The target is an OmpA/MotB domain protein from Pseudomonadota.

Target sequence: MNARIVFPLLLVASLSACVSQSTYKQEVQQVDTLSVQNKAYAQLTQQLQTEIQADQVKIKQLEGRLTVTLVDEIVFSSGSAEMNMKGRATIDKIVGTLQNAAGKRIVVEGYTDNTPIGPGLRSRYPTNWELSTARACDVVRYLQAAGIDPVRLEAAGFGEYQPVAANDTPAGRSQNRRIDIVLMDMGLK

Starting minibinder: MKLRSIEEIALRAARIAREHPGSPPPVHVPAGFPENREDALRRLYERMREGYPFASYEEFLRRLS

All structures and binding changes here come from a computational model that predicts and scores interfaces, not from measurement.

Round 1 makes the changes A17G+E50T, and the variant scores below the starting design. In that design, the binder's first helix rests Ala17 against the target's Trp129, while Glu50 in its second helix forms a salt bridge with the target's Lys189. Glycine removes a methyl group and threonine a charge. The model cannot place the variant with confidence, and either loss could be responsible.

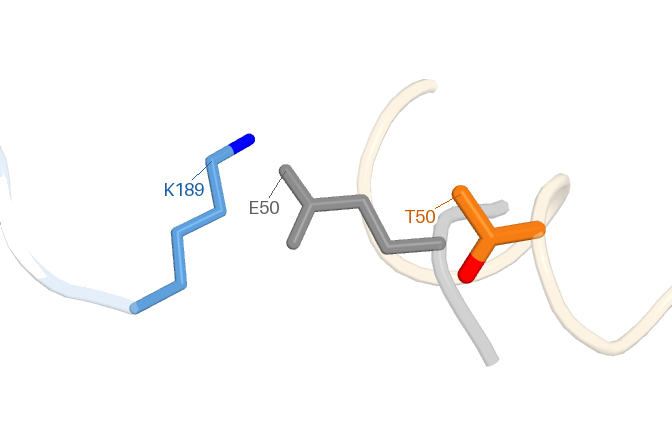
E50T beside the target's Lys189, with the variant laid onto the earlier pose, the old side chain gray, the new one orange and target residues blue. These views use one predicted model apiece and draw its polar contacts as dashes; the text counts only contacts that most of the models share.

Round 2 tries E7D+A14R. Predicted affinity is much lower, and no reliable pose emerges. Both positions lie in the binder's first helix, where Glu7 only grazes the target's Arg124 and Arg141, and Ala14 fits against its Trp129 and Glu130. Arginine may be too bulky for alanine's space, though the shorter acid at position 7 could also contribute.

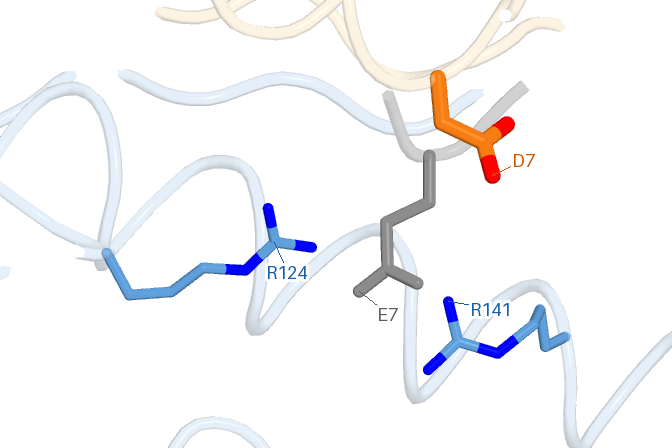
E7D with the target's Arg124 and Arg141, overlaid on the earlier pose.

In round 3, R47F is far inferior by the score. Arg47, in the binder's second helix, pairs with the target's Glu154 despite lying near the similarly charged Arg105. Phenylalanine can form no salt bridge, and the binding mode becomes uncertain. The attraction to Glu154 seems to outweigh the nearby repulsion.

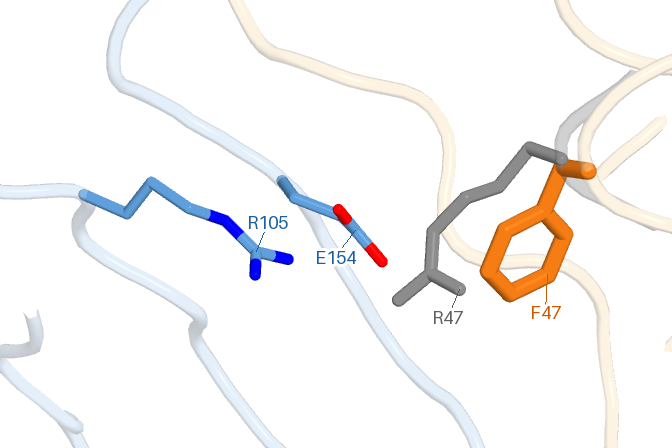
R47F with the target's Arg105 and Glu154, overlaid on the earlier pose.

A10L+P24Q, in round 4, scores well below the incumbent, which is still the starting design. The binder's Ala10 brushes Thr133 and Cys137 on a target helix, and its loop residue Pro24 lies against Trp129. The variant has no dependable pose. Leucine might crowd the helix, or glutamine might be a poor substitute for a rigid, nonpolar ring beside tryptophan.

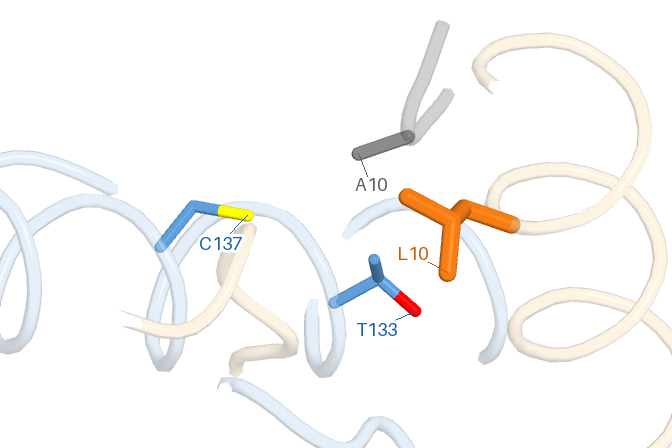
A10L with the target's Thr133 and Cys137, overlaid on the earlier pose.

Round 5 tests E7Q+R47E, and predicted affinity is again far lower. The binder loses a negative charge near the target's Arg124 and Arg141, and gains one where Arg47 paired with the target's Glu154. The model finds no convincing placement. Turning a salt bridge into a repulsion is a plausible cause and agrees with round 3, although this pair does not isolate it.

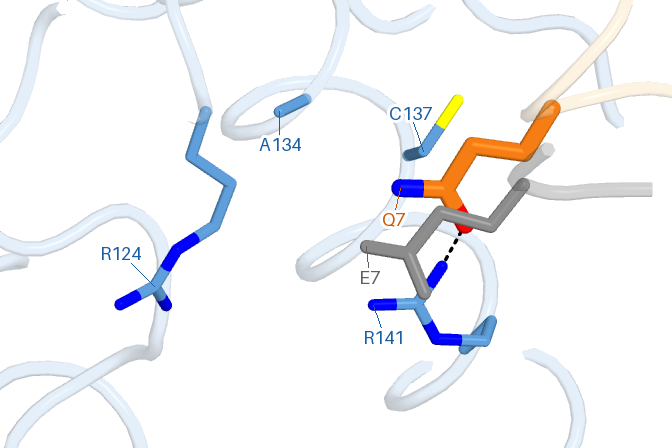
E7Q with the target's Arg124, Ala134, Cys137 and Arg141.

With E7P+E50Q, round 6 scores about level with the incumbent. The binder's Pro7 packs against the target's Arg141, while Gln50 keeps only a faint contact with Lys189 in place of the salt bridge. Elsewhere, the binder's Ala14, Arg18 and Val29 pick up the target's Thr133, Pro126 and Cys137, respectively. Neither acid appears essential, though the new packing may offset a loss. The changes are not kept.

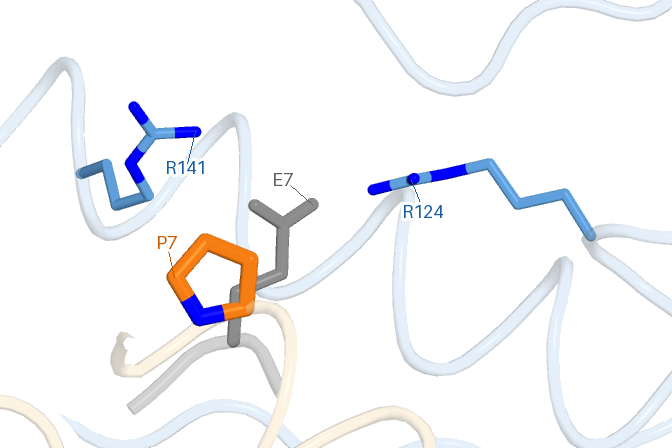
E7P with the target's Arg124 and Arg141.

Round 7 brings V29L+R47Q, which is greatly inferior by the score and leaves the pose unresolved. Val29 sits in the binder's strand, making a backbone hydrogen bond with the target's Ala155. Leucine could still make that bond but generally favors strands less than valine does. Glutamine, meanwhile, gives up the salt bridge to the target's Glu154, so both changes are suspects.

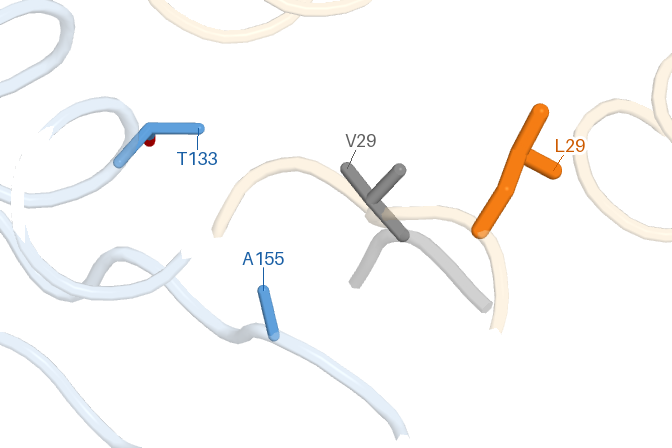
V29L with the target's Thr133 and Ala155, overlaid on the earlier pose.

For L11G in round 8, predicted affinity is lower. Leu11 extends from the binder's first helix onto the target's Tyr125 and Glu130. Glycine removes that packing and tends to loosen helices, either of which could explain why the model can no longer settle on a complex.

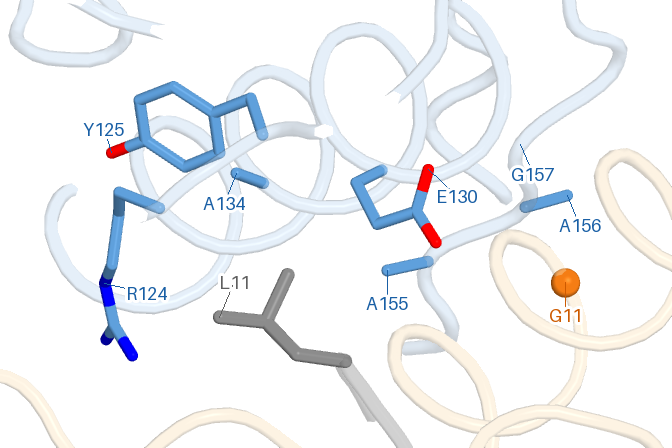
L11G amid target residues including Arg124, Tyr125 and Glu130, overlaid on the earlier pose.

Round 9 combines A10L+H28K and scores far below the incumbent, without a trustworthy pose. His28, on the binder's strand, hydrogen-bonds to the target's Glu154 and packs against both it and Ala156. Lysine complements the acid in charge but lacks the flat ring. Still, A10L was also present in round 4, so crowding near the target's Thr133 and Cys137 could account for both results.

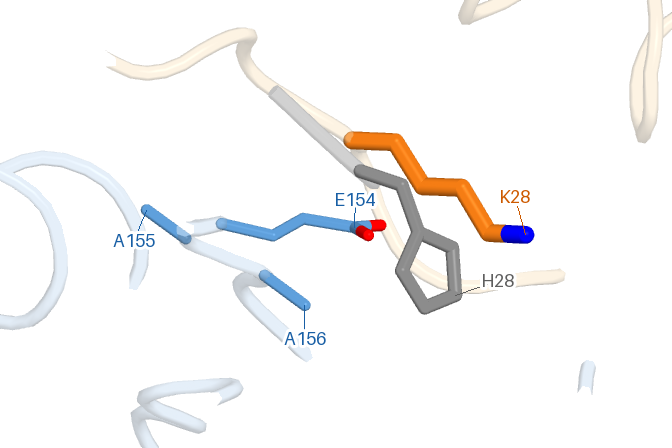
H28K with the target's Glu154, Ala155 and Ala156.

Next is R18N+A31F in round 10, inferior by the score. The binder's Arg18 packs on the target's Thr127 and forms a salt bridge with Glu130, which short, neutral asparagine cannot replace. Ala31, in the loop after the binder's strand, touches the target's Leu153 and shares a backbone hydrogen bond with it. A phenyl ring may not fit there, but the pose is too uncertain to separate these effects.

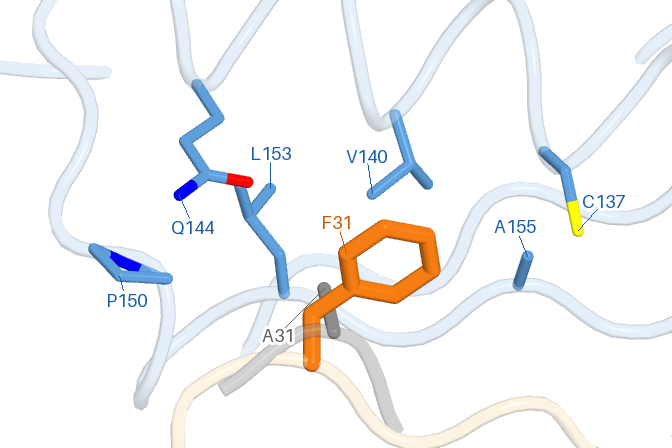
A31F among target residues including Val140, Pro150 and Leu153.

Round 11 changes only A17S, and predicted affinity is much lower. Serine adds a hydroxyl where the binder's alanine met the target's Trp129, and no firm pose is found. Together with round 1, this suggests that the spot suits a small, nonpolar, helix-favoring side chain.

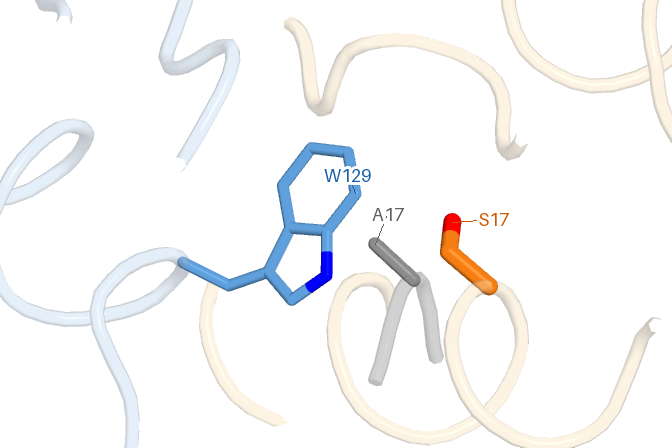
A17S beside the target's Trp129.

In round 12, I6F scores far above the incumbent. Ile6, early in the binder's first helix, had no consistent contact with the target. Phenylalanine reaches Cys137, Val140 and Arg141 on a target helix, where its broad ring probably covers nonpolar surface that isoleucine left exposed. Farther along, the binder's Ala14 gains packing with Thr133, and its Arg18 with Pro126 and Glu130. This variant becomes the incumbent.

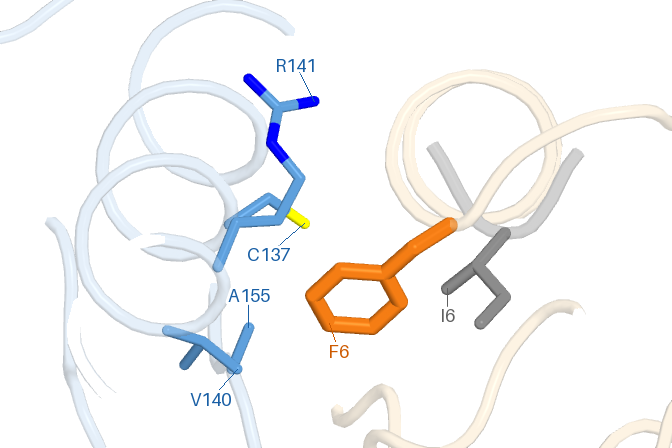
I6F with the target's Cys137, Val140, Arg141 and Ala155.

Round 13 adds R18Y+P30E, and the result is far inferior by the score. The binder's Tyr18 touches the target's Thr127 and Trp129 but gives up Pro126 and the salt bridge to Glu130. On the binder's strand, Pro30 only skimmed the target's Leu153 and Glu154, whereas Glu30 presses against Glu154, acid to acid. The binder's Leu11 gains some packing, but Ala14, Val27 and Arg47 all lose some. The lost attraction and the new repulsion may both matter.

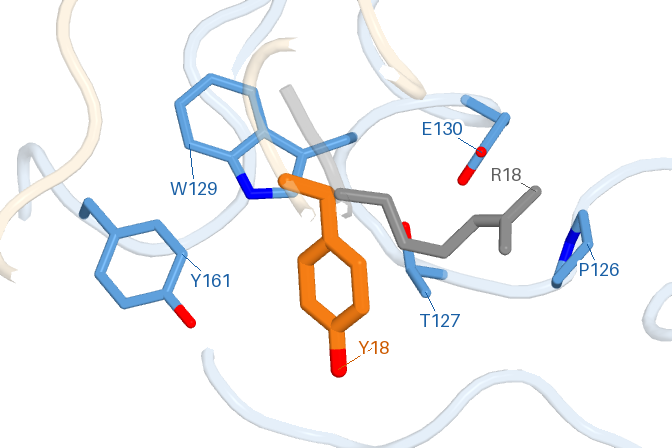
R18Y with the target's Pro126, Thr127, Trp129, Glu130 and Tyr161.

V27I+A31L follows in round 14, with much lower predicted affinity and no credible pose. The binder's Val27 packs on the target's Trp129 and bonds through its backbone to Gly157, while Ala31 nestles against Pro150 and Leu153. Both changes add bulk, which may push the paired strands apart. Crowding at position 31 would fit round 10 too, but neither round tests it alone.

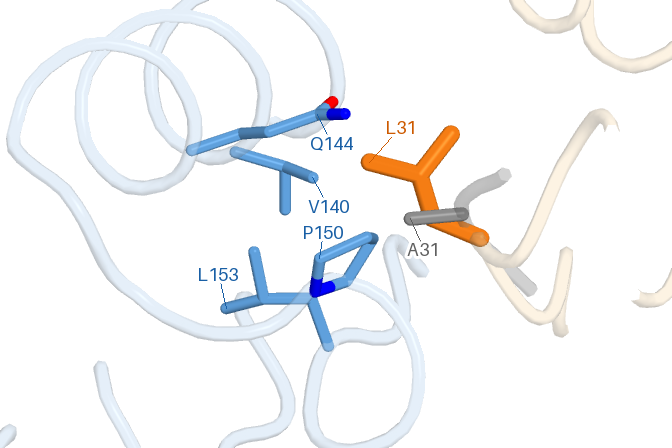
A31L with the target's Val140, Gln144, Pro150 and Leu153.

Round 15 tries G32N, which scores well below the incumbent. The binder's loop residue Gly32 had scarcely met the target's Pro150, and asparagine packs against both Pro150 and Val151. However, the binder's first helix sits differently: Leu11 trades the target's Tyr125 for Thr133 and Ala134, and Ala14 loses Trp129 and Glu130, although Arg18 gains Trp129. The added local contact seems to come at the cost of the fit elsewhere.

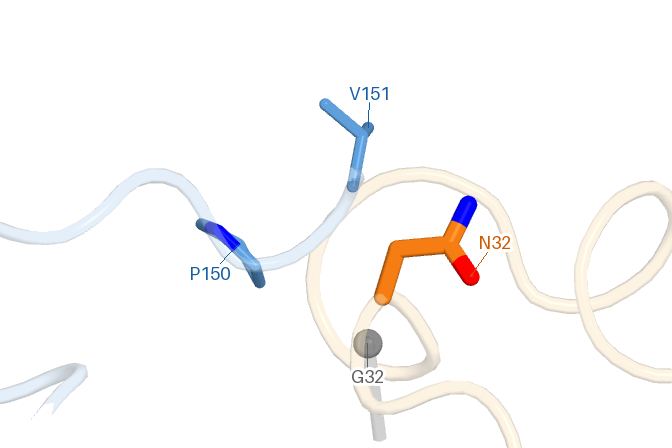
G32N with the target's Pro150 and Val151.

Round 16 makes P25V+E59D, and the variant is superior by the score. Binder loop position 25 only grazes the target's Trp129 as either proline or valine, and position 59, in the third helix, makes no lasting target contact with either acid. The neighboring Pro24 does gain the target's Tyr161, perhaps through a shift in the loop. The contacts do not otherwise explain the result, and neither change can be credited alone. Both are kept.

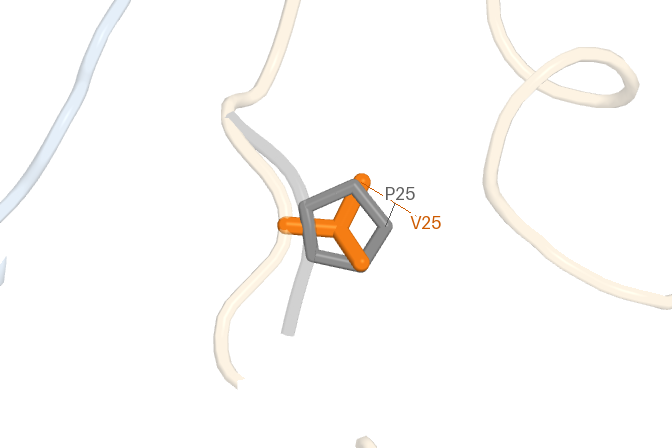
P25V, with no target residue close enough to be drawn.

The best design therefore carries I6F+P25V+E59D. It scores far above the start, and its interface is predicted with confidence.

Final minibinder: MKLRSFEEIALRAARIAREHPGSPVPVHVPAGFPENREDALRRLYERMREGYPFASYEDFLRRLS

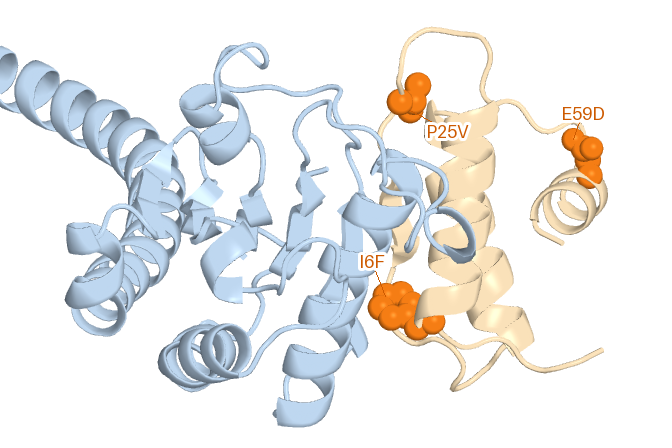
The whole final complex, with the target pale blue, the binder pale orange and side chains that differ from the start as orange spheres.

For this target, the predictions favor a binder that lays a helix beside a paired strand. The helix does best with an aromatic ring at position 6 over the target's Cys137, Val140 and Arg141, leucine at 11 against Tyr125, and alanine at 17 against Trp129. Small side chains at 10 and 14 also look preferable, though that evidence comes from paired changes. Along the strand and just past it, the binder's Val27, Val29 and Ala31 make backbone bonds to the target's Gly157, Ala155 and Leu153, and His28 hydrogen-bonds to Glu154. In the preceding loop, the binder's Pro24 and Pro26 meet the target's Trp129, Tyr161 and Phe158.

The favored charges are binder arginines at 18 and 47, facing the target's Glu130 and Glu154. The binder's Glu7 and Glu50 also form salt bridges in the final model, Glu7 with Arg124 and Arg141 and Glu50 with Lys189, but they appear more negotiable. The predictions argue against glycine in the helix face, a polar group at 17 and asparagine at 32, and more tentatively against acids near the target's Glu154 or extra bulk along the strand and at position 31.